# Fitting a minibinder to the VWFA domain of inter-alpha-trypsin inhibitor heavy chain H2

This site poses a mixed chemical problem: a binder must cover hydrophobic side chains, accommodate the charged groups around them, and satisfy the backbone of an exposed strand edge. The target is the VWFA domain of human inter-alpha-trypsin inhibitor heavy chain H2, and the binder is a 69-residue miniprotein.

Target sequence: PKNILFVIDVSGSMWGVKMKQTVEAMKTILDDLRAEDHFSVIDFNQNIRTWRNDLISATKTQVADAKRYIEKIQPSGGTNINEALLRAIFILNEANNLGLLDPNSVSLIILVSDGDPTVGELKLSKIQKNVKENIQDNISLFSLGMGFDVDYDFLKRLSNE

Starting binder: RRIDIPVDARSIGDYYRPIFPLLVEAAPEGIELPDGLEVVVRDRRGNEVVFIFDAEANTLTVTPRFRRR

Structure prediction before any mutation:
Amino acid sequence: PKNILFVIDVSGSMWGVKMKQTVEAMKTILDDLRAEDHFSVIDFNQNIRTWRNDLISATKTQVADAKRYIEKIQPSGGTNINEALLRAIFILNEANNLGLLDPNSVSLIILVSDGDPTVGELKLSKIQKNVKENIQDNISLFSLGMGFDVDYDFLKRLSNE
Amino acid sequence: RRIDIPVDARSIGDYYRPIFPLLVEAAPEGIELPDGLEVVVRDRRGNEVVFIFDAEANTLTVTPRFRRR
Repeated sequence: PKNILFVIDVSGSMWGVKMKQTVEAMKTILDDLRAEDHFSVIDFNQNIRTWRNDLISATKTQVADAKRYIEKIQPSGGTNINEALLRAIFILNEANNLGLLDPNSVSLIILVSDGDPTVGELKLSKIQKNVKENIQDNISLFSLGMGFDVDYDFLKRLSNE
Repeated sequence: RRIDIPVDARSIGDYYRPIFPLLVEAAPEGIELPDGLEVVVRDRRGNEVVFIFDAEANTLTVTPRFRRR
């Protein structure tokens, strides 16, 4: 079983194809979760928003609700990676401290972003320090770079199949 | 240093589907994936997405890259 916090960059640079890709990828990934898995979703620009403030069992109903949340995202604004990651860490740390995590489970934060921070803490080294100081040893952070390189014509051809 | 994964892709998300189990395997019990590993997810039409793992500096970054054939 796994506990996953998805942290999705919804800054203005994600407008268009990037956000469309992100939404489709996230929906596919969410469909693979199982009820024993737990998750939540954070979307961020200069403001940090959450679908749910705690880890939610990945039942089909909850996954559908999270998909609807993600589909309503309209990219705008800046990119405050530091605060988004700290919020994800807080949610997972709280669940862990309260004994809510299955001892056999793995905990992950998956950051989905297309670029550099523009708001809040801007220095990568300071962001890394803040994360390292707050993240518990049983939590892993992975970044998934949503491709600036993704060819719009490629997506169009894939959909027409 | 390179893993090739075939998919029957109907949407962009199908290229990302195989990466998720690899990330789960690399989670806190230890990172078993080598730095610089390329994971190539390829469909039958020759489209591919390349993911490159960067294990540097406490963070693994997976960056998709589409190729043409």

Every structure and binding verdict here comes from computation, not measurement. Each round makes changes to the baseline, the best binder so far, and they are carried forward only if predicted binding improves.

## The binder's helix and fourth strand

Round 1. Binder R10, in a loop, grazes target L158, while A27, in the binder's helix, rests on target V106 and L108. True or false: R10→W with A27→V strengthens binding.

Prediction: False; binding gets far weaker. The binder can no longer be placed reliably, so no contacts explain the loss. Valine may crowd a tight spot, or the bulky tryptophan may disturb the loop.

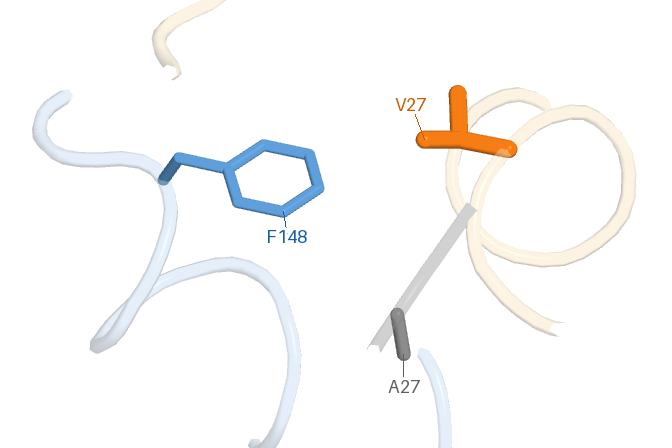
A27→V near target F148, with the old binder laid onto the new pose; the old side chain is gray, the new one orange and the target blue. These views use one predicted model apiece and draw its polar contacts as dashes; the description keeps to bonds found in a majority of the models.

Round 2. Binder loop residue T59 brushes target S143, and F66, on the binder's fourth strand, lies against target V150 and F154. Does T59→I with F66→L impair binding?

Prediction: No; binding is left intact. I59 reaches target L141 and L155, and L66 meets target F148 through packing and a backbone hydrogen bond. The binder shifts, and these new contacts bring no clear net gain.

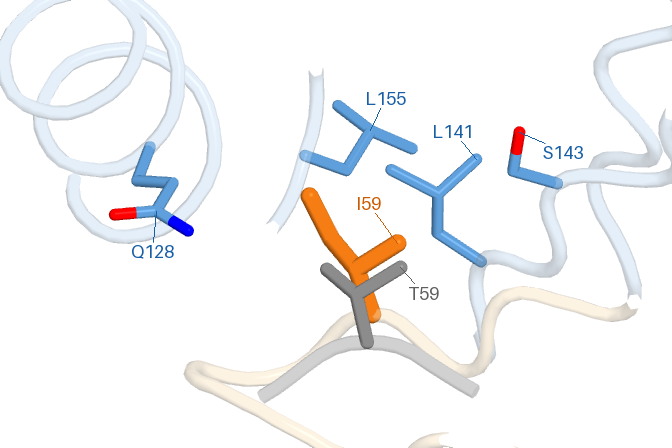
T59→I among target Q128, L141, S143 and L155.

Round 3. I12 opens the binder's helix and touches target Q21, E24 and L155; binder T59 skims target S143. Does I12→P with T59→I weaken the interaction?

Prediction: Yes, it weakens, and the binding geometry becomes uncertain. T59→I is tolerated in round 2, so proline's rigid backbone may be a poor fit in this combination, though its effect is not isolated.

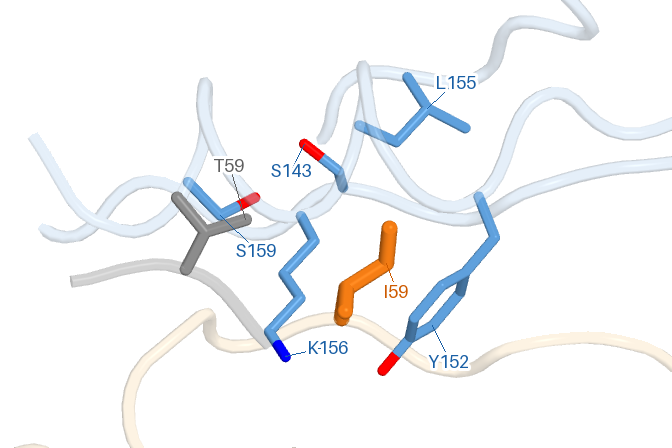
T59→I with target S143, Y152, L155, K156 and S159, the old binder overlaid on the new pose.

Round 4. Binder helix residue V24 leans on target K2, and binder T59 has only its slight contact with target S143. Is V24→M with T59→S affinity-enhancing, affinity-reducing or neutral?

Prediction: Neutral. The longer M24 keeps target K2 and adds I4 and L108, while S59 meets target L141. As the binder moves, its F20 leaves target K2 and its A27 leaves target V106, perhaps cancelling the gains.

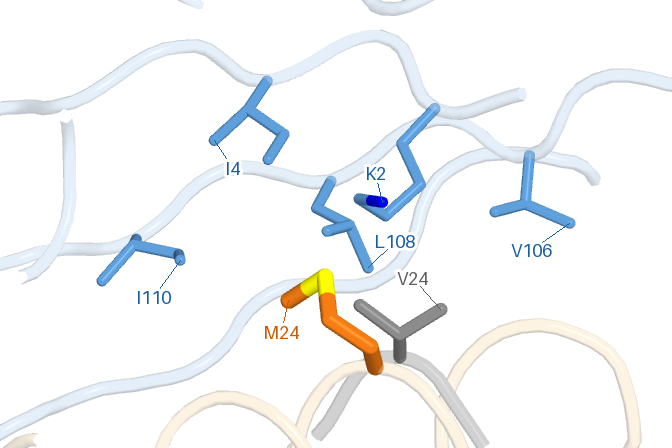
V24→M beside target K2, I4, V106, L108 and I110.

Round 5. Binder helix residue R17 lies against target T28 and forms a salt bridge with D32; binder F66 covers target V150 and F154. Is R17→N with F66→M harmful or helpful to the complex?

Prediction: Harmful. No dependable arrangement emerges. Short, neutral asparagine cannot form the salt bridge, but flexible methionine at position 66 could also contribute.

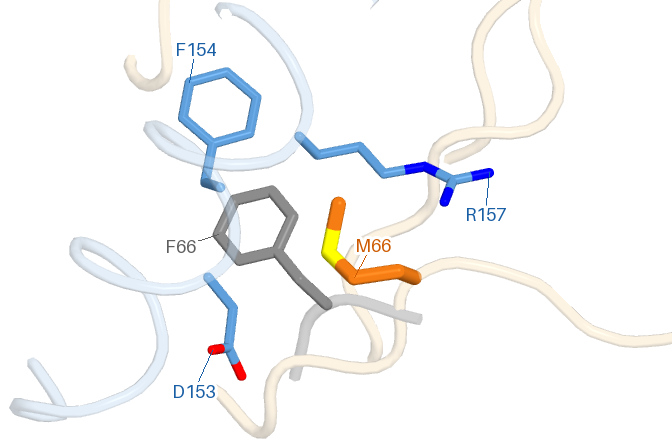
F66→M near target D153, F154 and R157, the old binder overlaid on the new pose.

Round 6. On the binder's fourth strand, P64 grazes target G147 and F66 contacts target V150 and F154. True or false: compared with the baseline, P64→A with F66→N alters binding very little.

Prediction: True. A64 makes only faint contacts, while N66 hydrogen-bonds to target D149 and the backbone of F148. The shifted binder loses the backbone bond from its L60 to target S143, so one set of polar contacts seems to replace another.

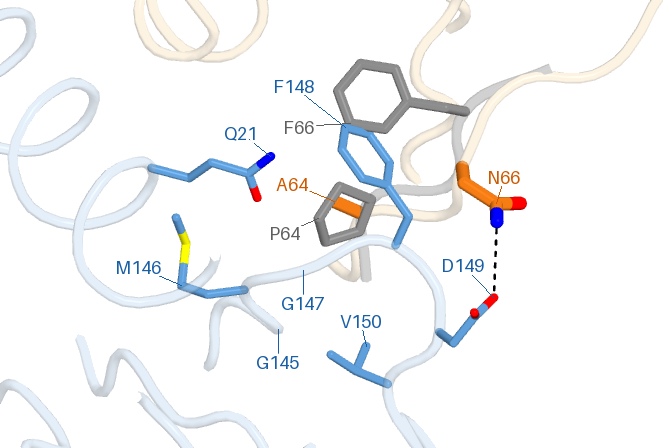
F66→N and P64→A with target Q21 and G145 through V150.

## The helix face and neighboring loops

Round 7. Binder helix residue Y16 sits against target A25, L144 and M146, and binder loop residue R45 forms a salt bridge with target E161. True or false: Y16→M with R45→H strengthens binding.

Prediction: False; binding gets weaker. The modelled complex is too uncertain to read. Methionine lacks the broad aromatic ring and histidine is mostly uncharged, so either loss could be responsible.

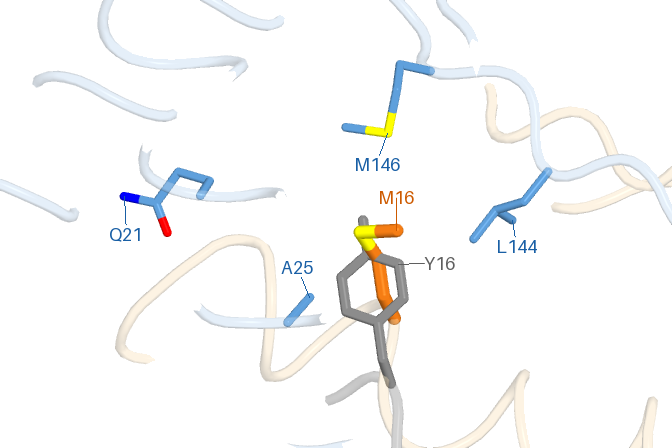
Y16→M beside target Q21, A25, L144 and M146.

Round 8. Binder helix residue F20 nestles among target K2, I4, I29, L33 and I110, while binder loop residue A57 scarcely reaches target Q128. Does F20→D with A57→L impair binding?

Prediction: Yes, binding is impaired, and the binder finds no convincing position. The likely cost is stripping water from a carboxylate in a largely hydrophobic patch, although A57→L may share the blame.

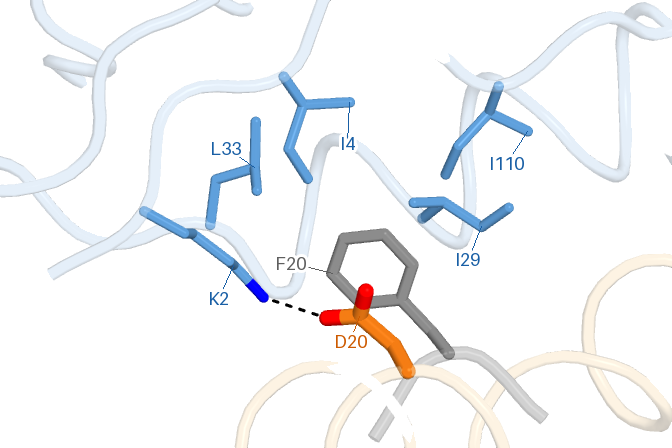
F20→D among target K2, I4, I29, L33 and I110.

Round 9. Binder I12 contacts target Q21, E24 and L155, and binder F66 contacts target V150 and F154. Does I12→P with F66→L weaken the interaction?

Prediction: No, it is essentially unaffected. In a shifted pose, P12 touches target Q21, F148, F154 and L155, and L66 touches target D149 and V150. Set beside round 3, this suggests that proline's effect depends on its partner change. The salt bridge from binder R17 to target D32 disappears, so it seems dispensable in this pose.

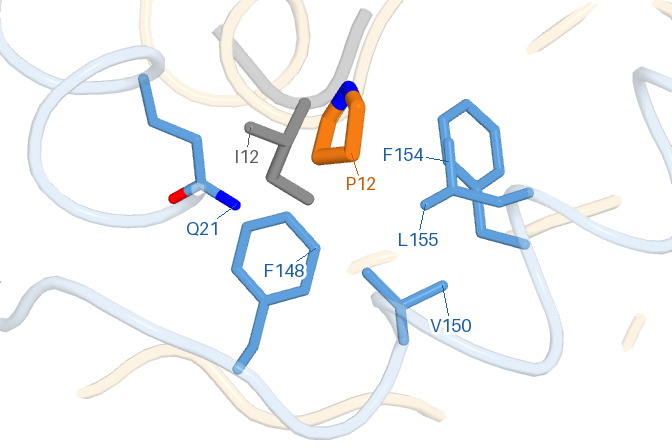
I12→P with target Q21, F148, V150, F154 and L155, the old binder overlaid on the new pose.

Round 10. Binder loop residue S11 skims target T28 and L158; T63, on the binder's fourth strand, has no lasting target contact. Is S11→N with T63→P affinity-enhancing, affinity-reducing or neutral?

Prediction: Neutral. N11 hydrogen-bonds to target T28 and P63 grazes target V150. The binder shifts and its Y16, R17 and F20 each give up some packing, which may offset the new bond.

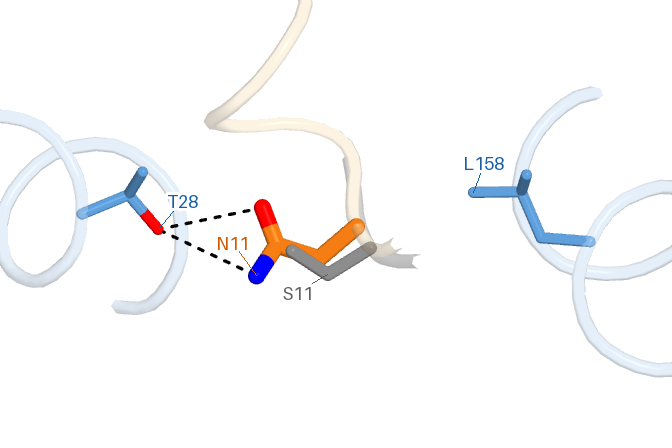
S11→N beside target T28 and L158.

Round 11. Binder loop residue A9 brushes target L158 and E161. On the binder's fourth strand, V62 rests on target L144 and pairs with the backbone of G145. Is A9→K with V62→L harmful or helpful?

Prediction: Very harmful, with no trustworthy structure to inspect. Branched close to its backbone, valine favors strands, so leucine may upset the pairing. The long, charged lysine could also be at fault.

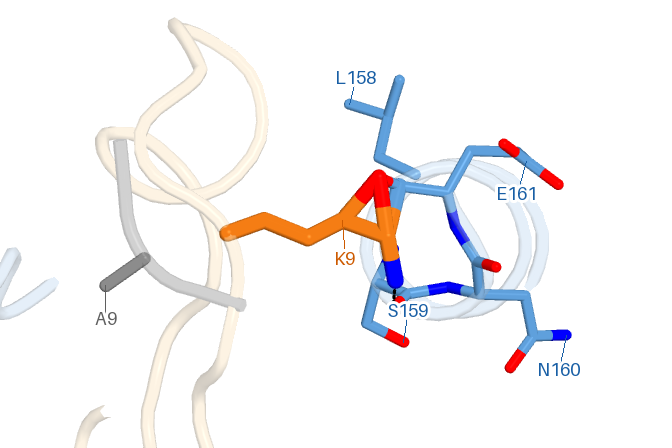
A9→K near target L158, S159, N160 and E161, the old binder overlaid on the new pose.

Round 12. Binder S11 lightly touches target T28 and L158, and N47, on the binder's third strand, meets target F154. True or false: S11→F with N47→Y alters binding very little.

Prediction: True. F11 stays at the margin, while Y47 keeps target F154 and adds packing and a hydrogen bond with R157. The binder's helix loses contact with target A25 and L33, possibly balancing that gain.

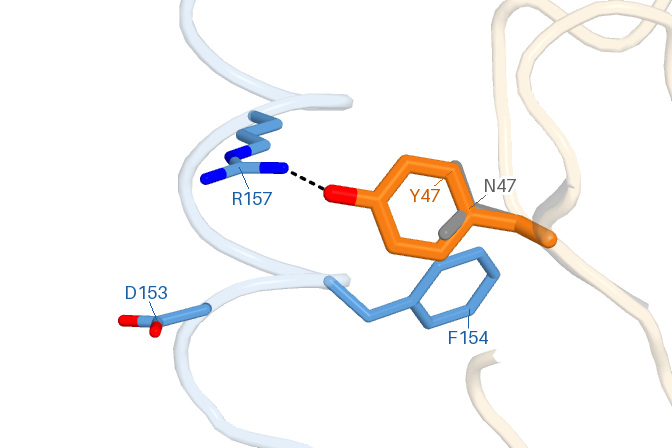
N47→Y beside target D153, F154 and R157.

## The helix along the target's sheet

Round 13. The baseline is still the starting binder, with F20 against target K2, I4, I29, L33 and I110, and F66 against target V150 and F154. True or false: F20→L with F66→L strengthens binding.

Prediction: True, binding improves, and both changes enter the baseline. L20 rests mainly on target I4, while L66 keeps target V150 and F154 and adds F148. Smaller hydrophobic side chains may let the surfaces settle together. F66→L brings no net gain with its partners in rounds 2 and 9, but neither leucine is tested alone.

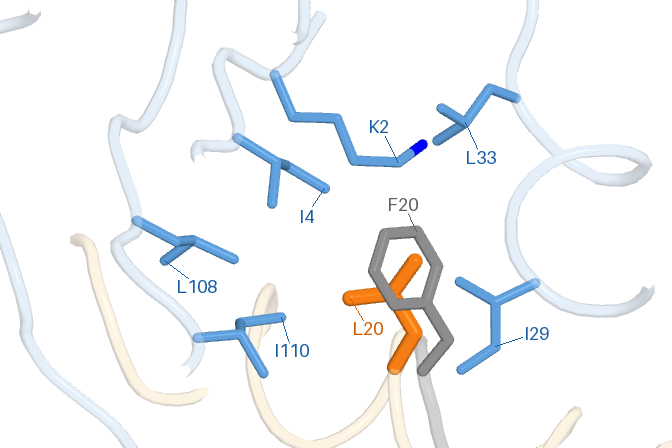
F20→L among target K2, I4, I29, L33, L108 and I110.

Round 14. In the binder's helix, G13 hardly reaches target E24, A25 and T28, and P28 now touches target V106. Does G13→A with P28→R impair binding?

Prediction: No, it improves binding, and this pair joins the baseline. The methyl group of A13 meets target E24 and A25. R28 retains target V106 and hydrogen-bonds to the backbone of target P1 and N104. Both new residues also suit a helix better than those they replace, so contacts and helix stability may each contribute.

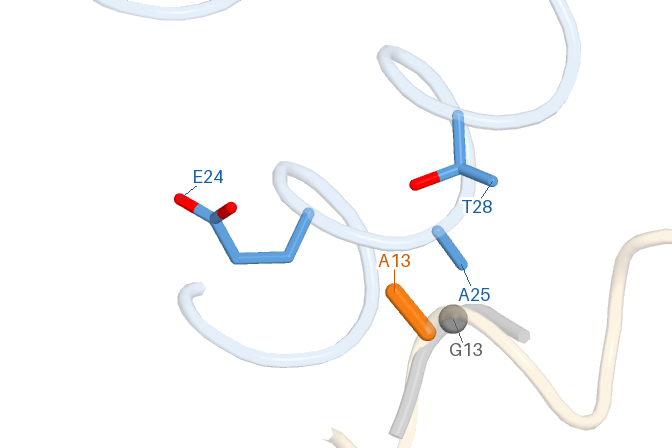
G13→A facing target E24, A25 and T28.

Round 15. Binder A13 sits against target E24 and A25, and binder A27 against target L108. Does A13→K with A27→N weaken the interaction?

Prediction: Yes, it weakens. Yet K13 forms a salt bridge with target E24, and N27 keeps target L108 while hydrogen-bonding to S140. The new bonds may not repay the cost of removing water from these larger polar groups.

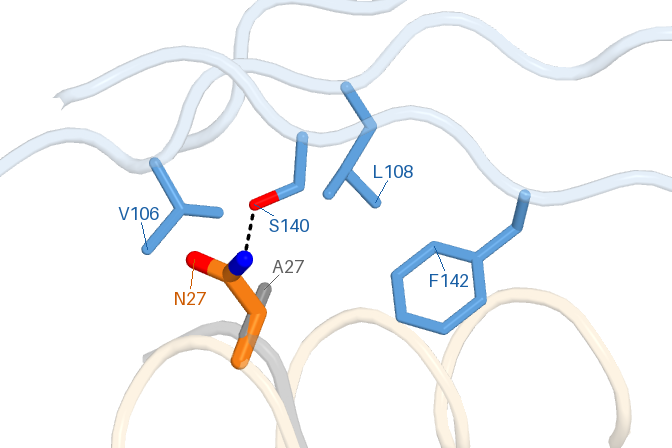
A27→N beside target V106, L108, S140 and F142.

## The target's strand edge and aromatic patch

Round 16. Binder I12 now touches target Q21 and F154. Binder loop residue N58 lies on target F142 and hydrogen-bonds to the backbone of L141 and S143. Is I12→L with N58→G affinity-enhancing, affinity-reducing or neutral?

Prediction: Neutral. L12 contacts target V150, F154 and L155, while G58 keeps just the backbone bond to target S143. Added hydrophobic packing may compensate, or the asparagine side chain may contribute little.

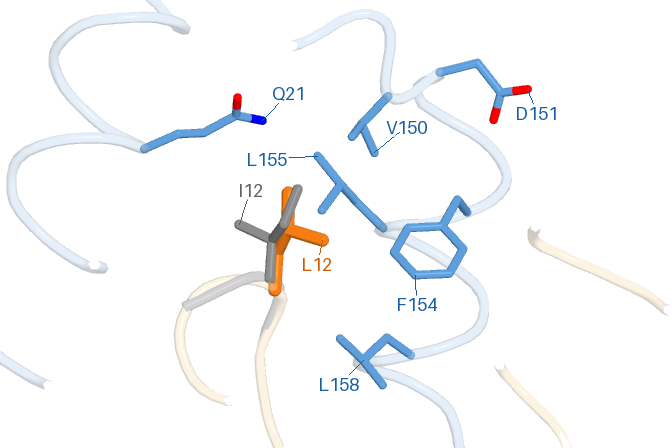
I12→L among target Q21, V150, D151, F154, L155 and L158.

Round 17. Binder N58 engages target L141, F142 and S143, and binder P64 now rests on target V150. Is N58→G with P64→F harmful or helpful?

Prediction: Harmful. F64 packs against target L144 and G145 and makes a backbone hydrogen bond with the latter. However, the binder shifts, G58 has no steady contact, and binder R28 loses its bond to target P1. Accommodating the large ring may pull other parts out of place.

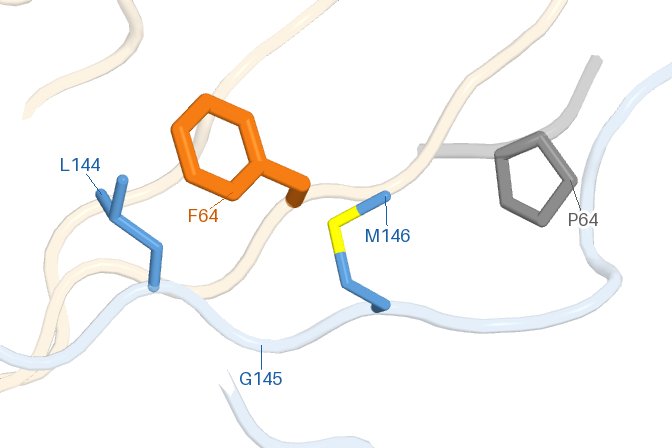
P64→F with target L144, G145 and M146, the old binder overlaid on the new pose.

Round 18. Binder I12 meets target Q21 and F154, and binder Y16 meets target A25, L144 and M146. True or false: I12→L with Y16→W alters binding very little.

Prediction: True. L12 moves onto target F148 and L155, and the wider W16 adds target I29 and F148 to tyrosine's contacts. In the shifted pose, binder N58 lets go of target F142 and S143, which may cancel the benefit.

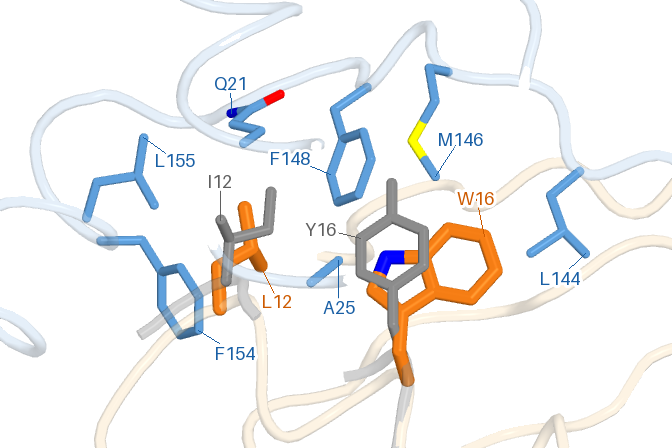
Y16→W and I12→L with target Q21, A25, L144, M146, F148, F154 and L155.

Round 19. Binder A13 contacts target E24 and A25, and binder N58 lies along target L141 to S143. True or false: A13→G with N58→G strengthens binding.

Prediction: True, though only slightly, and this becomes the baseline. G13 merely skims target E24, A25 and T28, and G58 grazes target Q128. The binder resettles, bringing its Y16, A27 and N47 against target F148, F142 and F154, respectively. That repositioning may explain the gain, which cannot be assigned to either glycine alone.

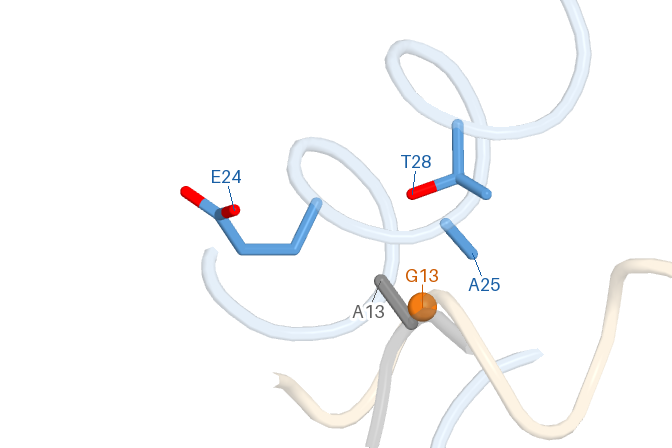
A13→G facing target E24, A25 and T28.

## The interface as a whole

The best design comes from round 19 and carries F20→L, P28→R, N58→G and F66→L, with position 13 back at glycine. It is predicted to bind far better than the start, with moderate confidence in the modelled interface.

Final binder: RRIDIPVDARSIGDYYRPILPLLVEAAREGIELPDGLEVVVRDRRGNEVVFIFDAEAGTLTVTPRLRRR

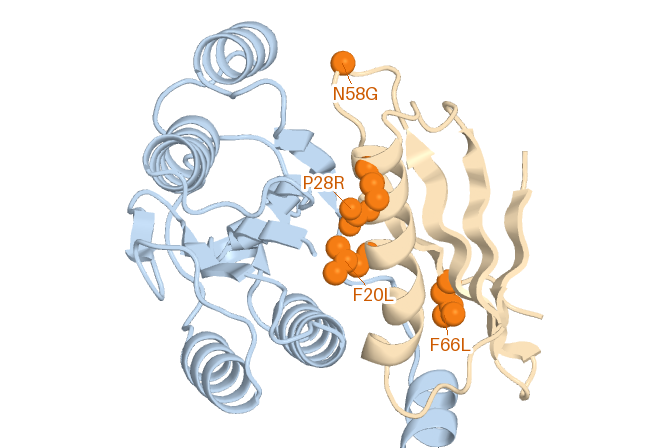
The final complex, with the target pale blue, the binder pale orange and side chains that differ from the start as orange spheres.

The predictions favor a binder helix with a hydrophobic face. Binder I12 and Y15 cover target F154, an aromatic ring at position 16 meets target A25, M146 and F148, and binder L20, L23, V24 and A27 cover target I4, L108 and F142. Arginines flank this face, with binder R17 pairing with target D32 and binder R28 reaching the backbone of target P1 and N104.

They also favor backbone pairing from binder L60 and V62 to target S143 and G145, with leucine at position 66 against target F148 and F154. Binder positions 13 and 27 fare best when small, and position 58 can do without a side chain.

Because the changes come in pairs, the warnings are tentative. The predictions disfavor designs with a charge at binder position 13 or 20, more bulk at 27, 62 or 64, methionine at 16 or asparagine at 17. An added contact often brings no predicted gain when the rest of the interface moves to accommodate it.